# Nanobody swaps against a ferric uptake regulator

The target is the Fur family transcriptional regulator (ferric uptake regulator) of Leeuwenhoekiella palythoae.

Target sequence: MNSSEHILLNSKLRPTAMRILIFSFLRKHRQALTITDIESEFQKVSRSTVLRTIKTFEKKGLIHAIIDDSKYLKYALNDPNQPEHQNHLHLNCLSCNHTYCMYNYTLPQISIPPRYHVKTTQILVKGICDICQIK

Starting nanobody, numbered sequentially rather than by an antibody scheme: QVQLVESGGGLVQAGGSLRLSCAASGFTIKNRFMYWYRQAPGKEREWVAAISSDGGTTEYADSVKGRFTISRDNAKNTVYLQMNSLKPEDTAVYYCYVAWPFDYWGQGTQVTVSA

Modelled complex:
């Protein structure tokens, strides 16, 4: 039995083999992944299939895109207990260039002039990740 | 930090019963599927049971259907496994597991069923 299958069904997605494989791969890695990272894992899957699958996951609220200083978008899992308006803290590691979504962290309160209606806040922190600190 | 702590394991005679508990901390089990797995000596870890986020759907491995019941108490942030009609083949370390966002495993609790 596959836990990715349950998550996909709960999100009203038919759990095709491709969706299970790609979603399971995303769940396997703590760092956010590029489309190229996903393509590299699956030999016979076209880039267009990967892109379509990722867009479907994003539309269903399973993942979100991260823009760090790198050339390509990265994608990270959403926590179902942190609604879409949740603030996201992301760490970009200067040593390995991986980007991590920091779950279960409280973001600092940021003062925005009252005339603006804030929908989301994302904070990118640059530093050295726990794995690279050990090396 | 995210933790799953199993309890309630022990030694029991065949035909007996045990109730396992899995207390979660550092996250809420609400809105998440919760799972029990087990690992017998020298074998791969195998799935035992799953329960949906609201408790409305339960699933069981064929080897435990009709004998084991998974349940949850979201207010206590706890998942249970009621094990009845235990057999020596049920001897294993039992693990609580959650899959979202990443894989989190408990430390396990030993269940030993003597003939």

All structures and binding effects here are computed estimates that only experiments could confirm.

## Round 1

Does the starting nanobody gain or lose affinity with F33L and Y35R in CDR1 and Y97Q in CDR3?

Prediction: It loses much of its affinity.

In the starting design, binder Phe33 lies against target His6 and Asn10, binder Tyr35 hydrogen-bonds to His6, and binder Tyr97 bonds to target Ser3 and Arg27. The variant cannot be placed reliably. Removing three rings probably strips packing from the target's N-terminal helix, though no swap can be blamed alone. The starting design remains the parent, the best design so far, on which new swaps are made.

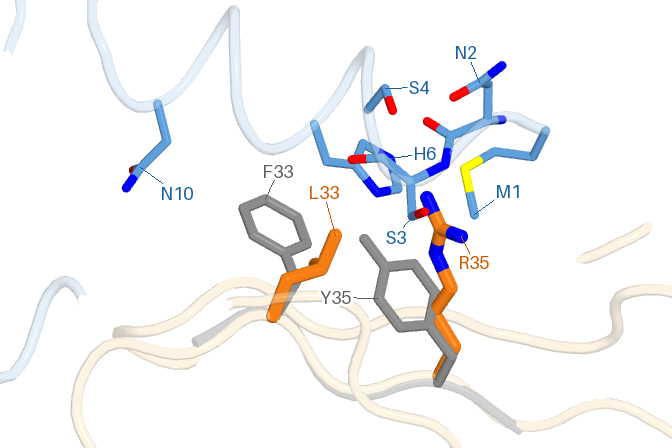
Y35R and F33L overlaid on the parent's pose near target Ser3, His6 and Asn10, with old side chains gray, new ones orange and target residues blue. Here and below, any dashes link polar atoms that lie close in one sampled model; the text counts only contacts that most of the models share.

## Round 2

Is F27Q in CDR1 enhancing, neutral or detrimental to affinity?

Prediction: Detrimental, so the parent stays.

Binder Phe27 has no stable contact with the target, and the variant's binding position is uncertain, so contacts do not explain the loss. The ring may help support the shape of CDR1 in this parent.

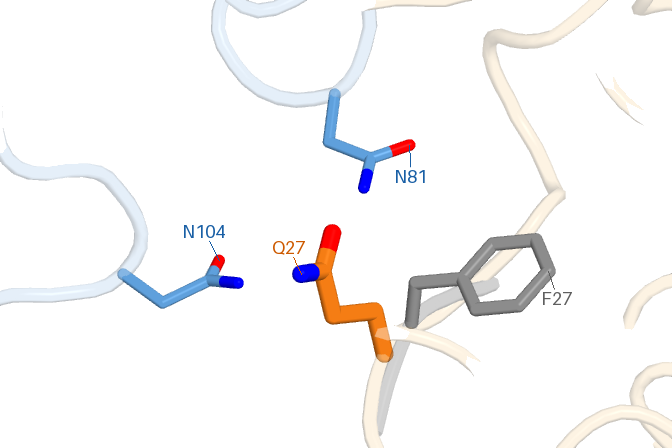
F27Q near target Asn81 and Asn104.

## Round 3

How do Y97W and P101V, both in CDR3, affect affinity?

Prediction: Affinity falls sharply, and neither swap is kept.

Binder Tyr97 hydrogen-bonds to target Ser3 and Arg27, while binder Pro101 rests on target Leu77 and Tyr103. No dependable complex emerges for the variant. Tryptophan is bulkier and lacks tyrosine's hydroxyl, and valine releases proline's backbone constraint, so either could unsettle the loop.

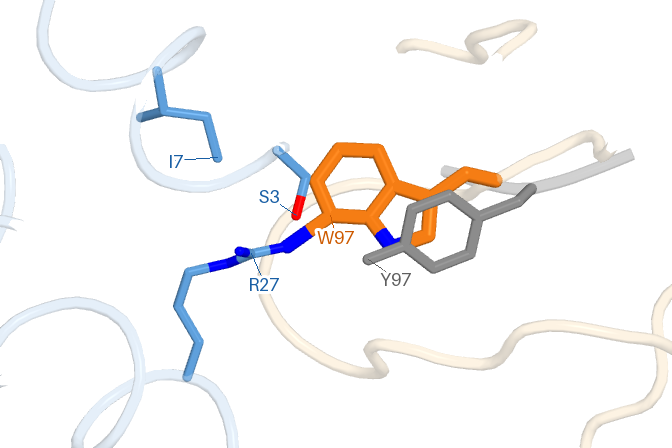
Y97W near target Ser3, Ile7 and Arg27.

## Round 4

Should the CDR3 variant D103Q bind worse than the parent?

Prediction: Yes, far worse, and it is set aside.

Binder Asp103 forms a salt bridge with Arg27 on a target helix. Glutamine can hydrogen-bond but is longer and uncharged, and the variant finds no convincing fit. Because this swap comes alone, it suggests that the charge pair is an important anchor.

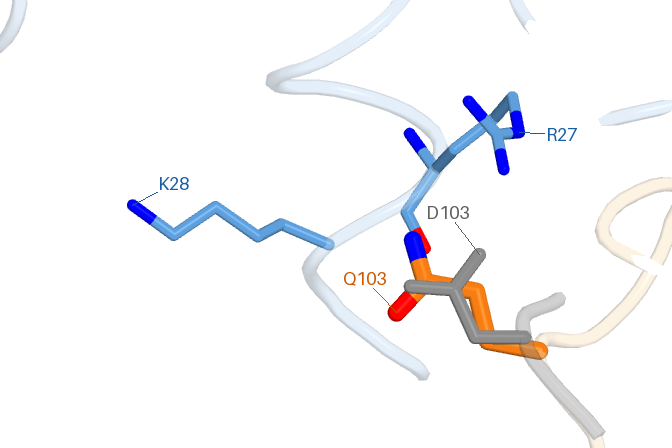
D103Q overlaid on the parent's pose near target Arg27 and Lys28.

## Round 5

Would F27Q and R32N in CDR1, with W100Y in CDR3, disrupt binding?

Prediction: No, they enhance it, and this variant becomes the parent.

Binder Gln27 hydrogen-bonds to target Asp79 and Asn104, where phenylalanine had no steady partner. Binder position 32 trades a salt bridge to Asp79 and packing on target Pro80 for a hydrogen bond to target Asn81.

Binder Tyr100 keeps tryptophan's contacts with target Ile7, Leu62, Asn78 and Pro80. It adds packing on target Phe23 and Leu77 and a bond to the Leu62 backbone. A hydroxyl-tipped ring seems well suited to this hydrophobic patch edged with backbone groups. No swap can take sole credit, and since F27Q hurts alone, its effect either depends on its companions or is outweighed by them.

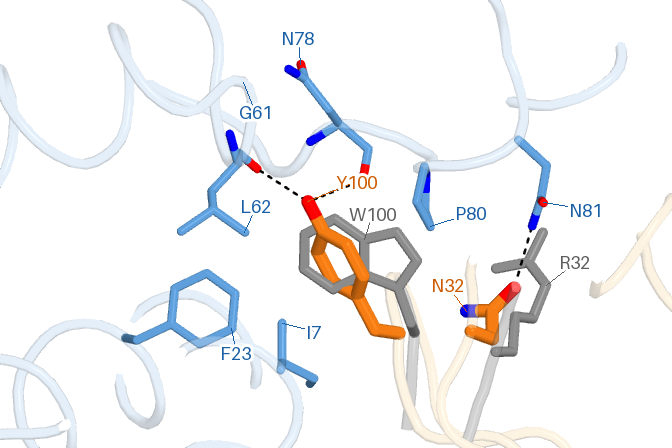
W100Y and R32N near target Ile7, Phe23, Leu62, Asn78, Pro80 and Asn81.

## Round 6

Is affinity gained or lost with A50S in CDR2 and Y97R in CDR3?

Prediction: Much is lost, so the parent stands.

In the parent, binder Ala50 grazes target His6, and binder Tyr97 only brushes target Ser3 and Arg27. The variant docks differently, with Ser50 making no lasting contact and Arg97 just reaching target Tyr105. Repulsion between the new arginine and target Arg27 is one possible cause.

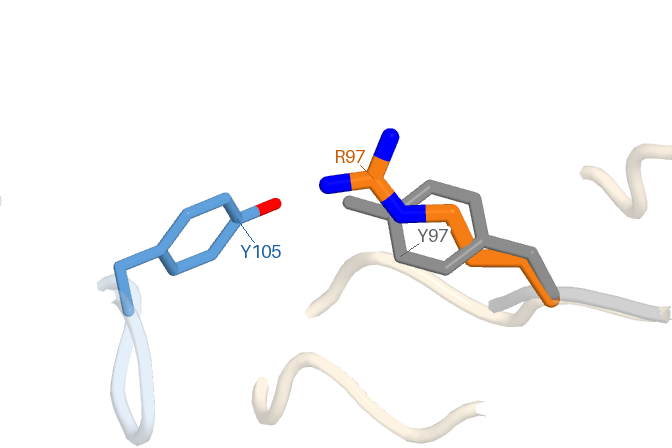
Y97R near target Tyr105, with the parent overlaid on the new pose.

## Round 7

Taken together, are I29L and F33S in CDR1 and D103E in CDR3 enhancing, neutral or detrimental?

Prediction: Strongly detrimental, and all are dropped.

Binder Ile29 only skims target Asn81, but binder Phe33 covers target His6 and Asn10, and binder Asp103 pairs with target Arg27. The variant has no trustworthy pose. Serine probably cannot replace the ring's packing, and glutamate, though still acidic, may hold its charge too far out.

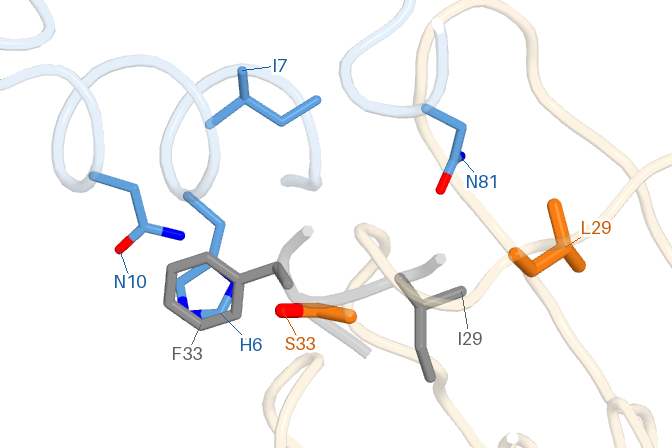
F33S and I29L near target His6, Ile7, Asn10 and Asn81.

## Round 8

What do N31D, E59L and F102I, one in each CDR, do to affinity?

Prediction: Affinity decreases greatly, and the parent is retained.

Binder Asn31 hydrogen-bonds to target Asn10, Asn81 and the Pro80 backbone. Binder Glu59 bonds to target His6, and binder Phe102 sits against target Arg30 and Tyr103. The new contacts cannot be established, but each swap has a plausible cost: aspartate lacks asparagine's side-chain donor, leucine has no polar tip, and isoleucine has no flat ring.

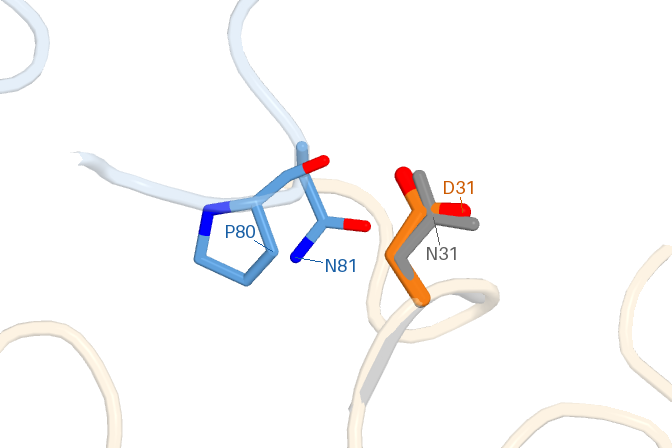
N31D overlaid on the parent's pose near target Pro80 and Asn81.

## Round 9

Should Y35R alone, in CDR1, make binding worse than the parent's?

Prediction: Yes, much worse, so Tyr35 stays.

Binder Tyr35 presses against target Ser3 and His6 and hydrogen-bonds to the histidine. With arginine, no clear binding mode appears. A flexible, positive chain seems a poor substitute for a ring against this helix, and it may also contribute to the loss in round 1.

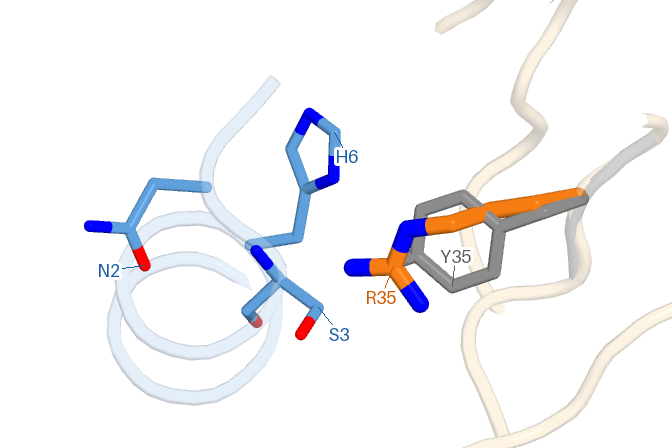
Y35R overlaid on the parent's pose near target Asn2, Ser3 and His6.

## Round 10

Would G26K in CDR1 disrupt binding?

Prediction: No, binding improves, and Lys26 joins the parent.

Neither glycine nor lysine here touches the target consistently. Elsewhere, binder Tyr97 gains a hydrogen bond to target Arg27, while binder Asn31 and Ser53 lose backbone bonds to target Asn10. These shifts do not clearly explain the gain. Replacing a flexible glycine may steady the loop.

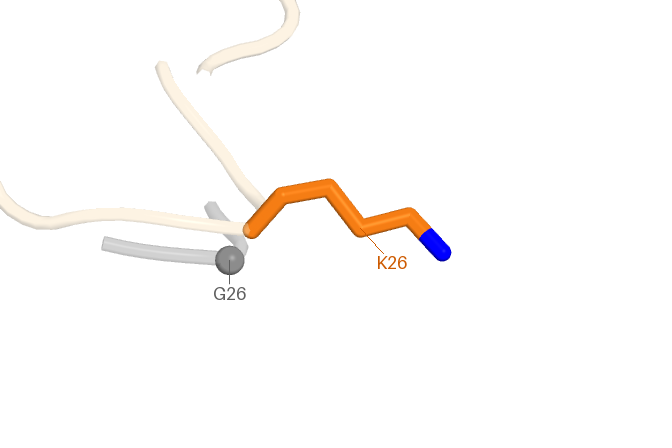
G26K, with no target residue close enough to be drawn.

## Round 11

Does a variant with T28V in CDR1 and Y100N in CDR3 gain or lose affinity?

Prediction: It loses a great deal and is discarded.

Binder Val28 still leans on target Asn81 but lacks threonine's backbone bond to it. Binder Asn100 keeps contact with target Ile7 and Pro80 and adds a backbone bond to Asn81, yet gives up target Phe23, Leu62 and Leu77. A small polar side chain probably underfills this hydrophobic patch, although several lost CDR1 hydrogen bonds may matter too.

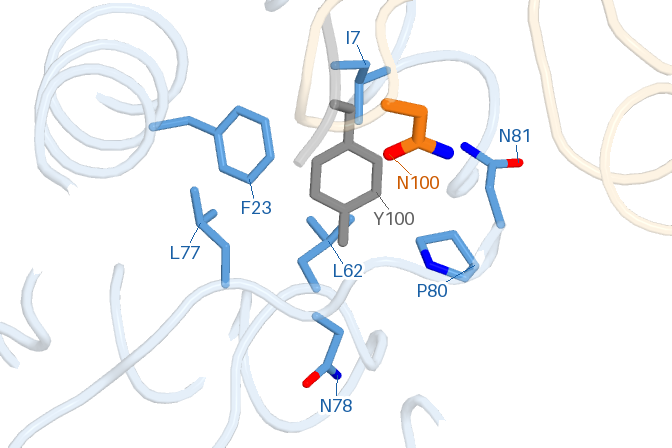
Y100N near target Ile7, Phe23, Leu62, Leu77, Pro80 and Asn81.

## Round 12

Is the CDR1 pair Q27Y and F33Y enhancing, neutral or detrimental?

Prediction: Enhancing, and both swaps are carried forward.

Binder Tyr27 exchanges glutamine's hydrogen bonds to target Asp79 and Asn104 for packing against target Pro80, and aromatic rings often pair well with proline. Binder Tyr33 preserves the packing on target His6 and Asn10. Among other shifts, binder Lys26 and Thr28 gain bonds to target Asn81 as binder Lys30 loses one. CDR1 may be better seated overall, but the two contributions cannot be separated.

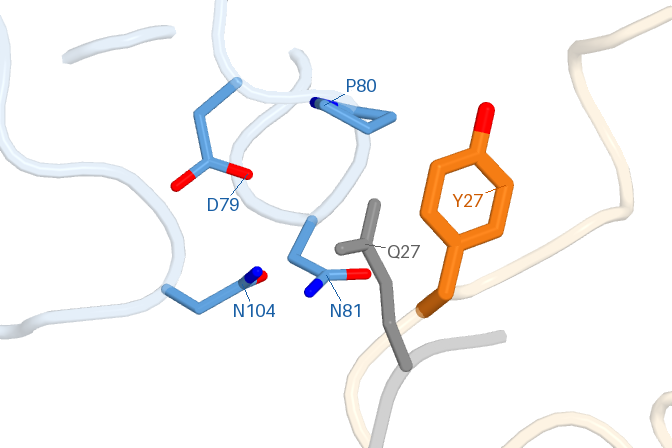
Q27Y near target Asp79, Pro80, Asn81 and Asn104.

## Round 13

How does affinity respond to Y33H in CDR1 with F102Q in CDR3?

Prediction: It drops steeply, leaving the parent in place.

Binder Tyr33 covers target His6 and Asn10, and binder Phe102 nestles among target Arg30, Leu77 and Tyr103. The variant's placement is unresolved. Histidine is a smaller, more polar ring and glutamine has none, so packing could suffer at both sites.

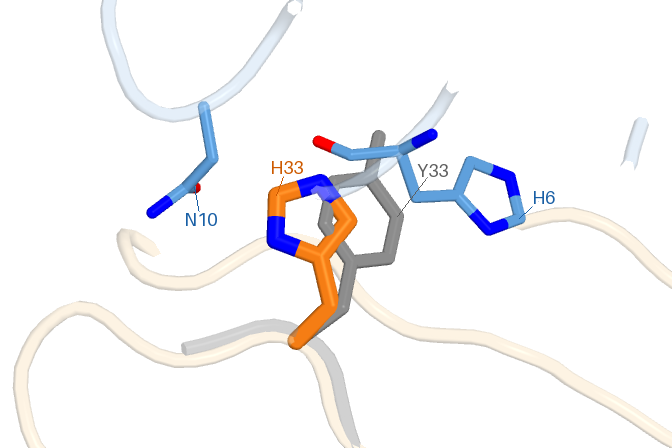
Y33H overlaid on the parent's pose near target His6 and Asn10.

## Round 14

Should the CDR1 variant T28Y bind worse than the parent?

Prediction: No, about the same, and the parent keeps Thr28.

Both residues make a backbone hydrogen bond to target Asn81. Threonine adds a side-chain bond to that residue, whereas tyrosine packs against it. The trade looks even, suggesting some freedom in the side chain while the backbone bond survives.

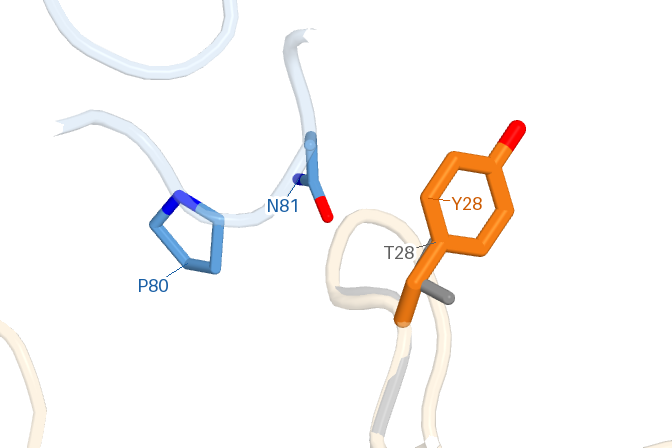
T28Y near target Pro80 and Asn81.

## Round 15

Would Y27L and Y33E in CDR1 disrupt binding?

Prediction: Yes, severely, so neither is adopted.

The swaps remove the binder's rings from target Pro80 and from target His6 and Asn10, and no reliable complex results. Leucine may match proline less well than a flat ring does, while glutamate puts a charge where broad packing seems to be needed.

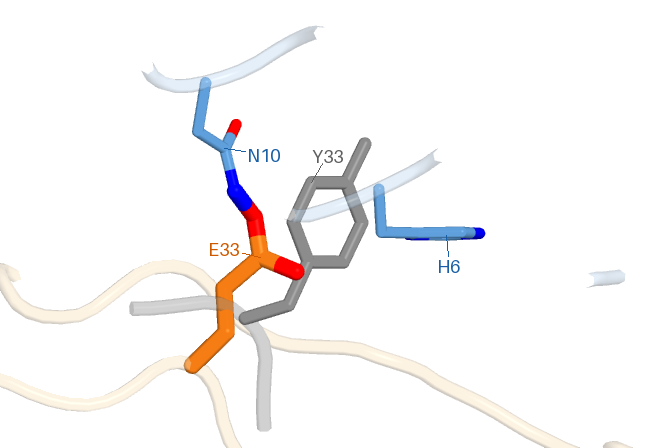
Y33E near target His6 and Asn10.

## Round 16

Does the nanobody gain or lose affinity with Y27H and Y33S in CDR1?

Prediction: It loses heavily, and both tyrosines stay.

Binder His27 could in principle lie on target Pro80 as tyrosine does, but the pose is too uncertain to tell. Binder Ser33 is probably too small to span target His6 and Asn10. Every variant without phenylalanine or tyrosine at position 33 fares badly, though each also carries other swaps.

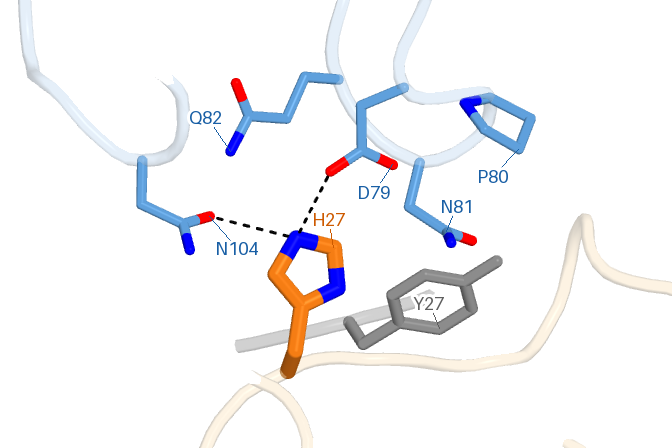
Y27H near target Asp79, Pro80, Asn81 and Asn104.

## Round 17

Are Y35F, S53E and Y97M, one in each CDR, together enhancing, neutral or detrimental?

Prediction: Highly detrimental, so the parent is unchanged.

Binder Phe35 still meets target His6 but has no hydroxyl to bond with it. Binder Glu53 merely rests on target Asn10, where serine hydrogen-bonds through both backbone and side chain. Binder Met97 keeps a faint touch on target Ser3 but none on Arg27. Added contacts elsewhere apparently cannot offset the lost polar bonds along the helix.

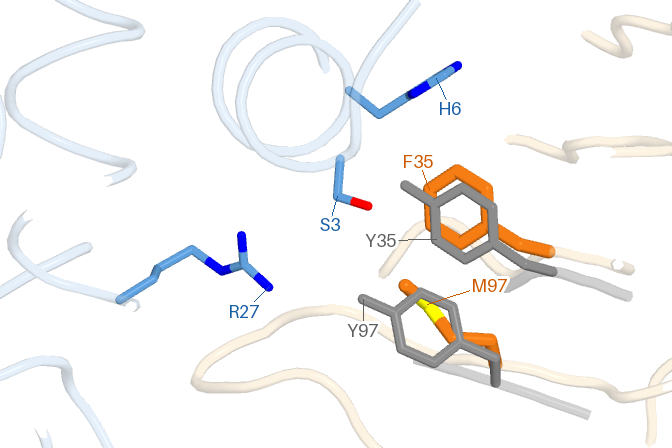
Y35F and Y97M near target Ser3, His6 and Arg27.

## Round 18

What is the effect on affinity of F102L and D103Q in CDR3?

Prediction: Affinity decreases sharply, and the swaps are rejected.

Binder Leu102 reaches target Tyr103 but loses phenylalanine's contacts with target Arg30 and Leu77. Binder Gln103 forfeits the salt bridge to target Arg27, and binder Lys26 and Tyr27 also lose their holds on target Asn81 and Pro80. D103Q is very damaging alone in round 4, so the leucine's share is unclear.

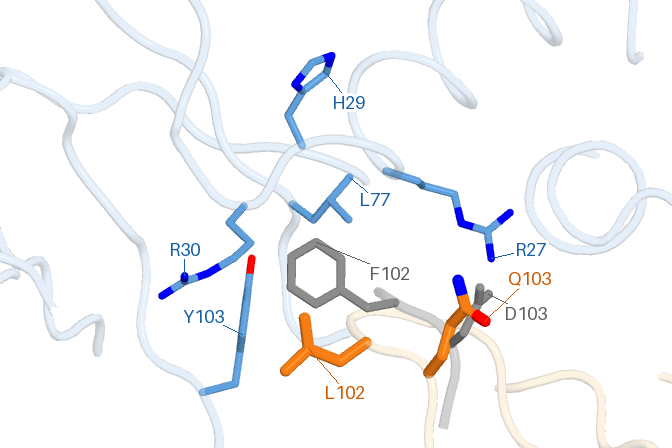
F102L and D103Q near target Arg27, His29, Arg30, Leu77 and Tyr103.

## What the predictions favor

The best design is the round 12 variant, which differs from the start by G26K, F27Y, R32N, F33Y and W100Y. It is predicted to bind far better than the starting nanobody, with moderate confidence in the modelled interface.

Final sequence: QVQLVESGGGLVQAGGSLRLSCAASKYTIKNNYMYWYRQAPGKEREWVAAISSDGGTTEYADSVKGRFTISRDNAKNTVYLQMNSLKPEDTAVYYCYVAYPFDYWGQGTQVTVSA

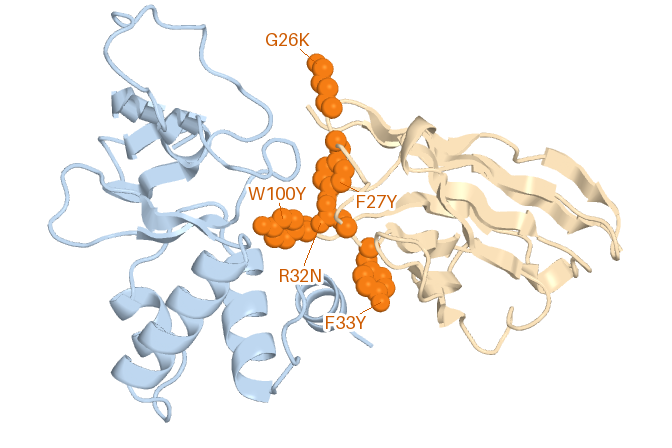
The final complex, with the target pale blue, the binder pale orange and side chains that differ from the start as orange spheres.

In CDR3, the predictions favor Asp103 opposite target Arg27, alongside broad hydrophobic packing. Binder Tyr100 fills the patch at target Ile7, Phe23 and Leu62 while bonding to nearby backbone, and binder Pro101 and Phe102 cover target Leu77 and Tyr103.

Against the helix bearing target His6 and Asn10, they favor phenylalanine or tyrosine at binder position 33, tyrosine at 35, and hydrogen-bonding partners such as Ser53 and Glu59. At the target's Pro80 and Asn81 loop, the favored CDR1 offers a ring at 27 and backbone bonds from 26 and 28. Lysine does better than glycine at 26, and 28 accepts threonine or tyrosine.

The clearest changes to avoid, each tested alone, are neutral glutamine at binder position 103 and arginine at 35. On the weaker evidence of combined swaps, the predictions also disfavor replacing binder Tyr97 or putting smaller or nonaromatic side chains at 33, 100 and 102.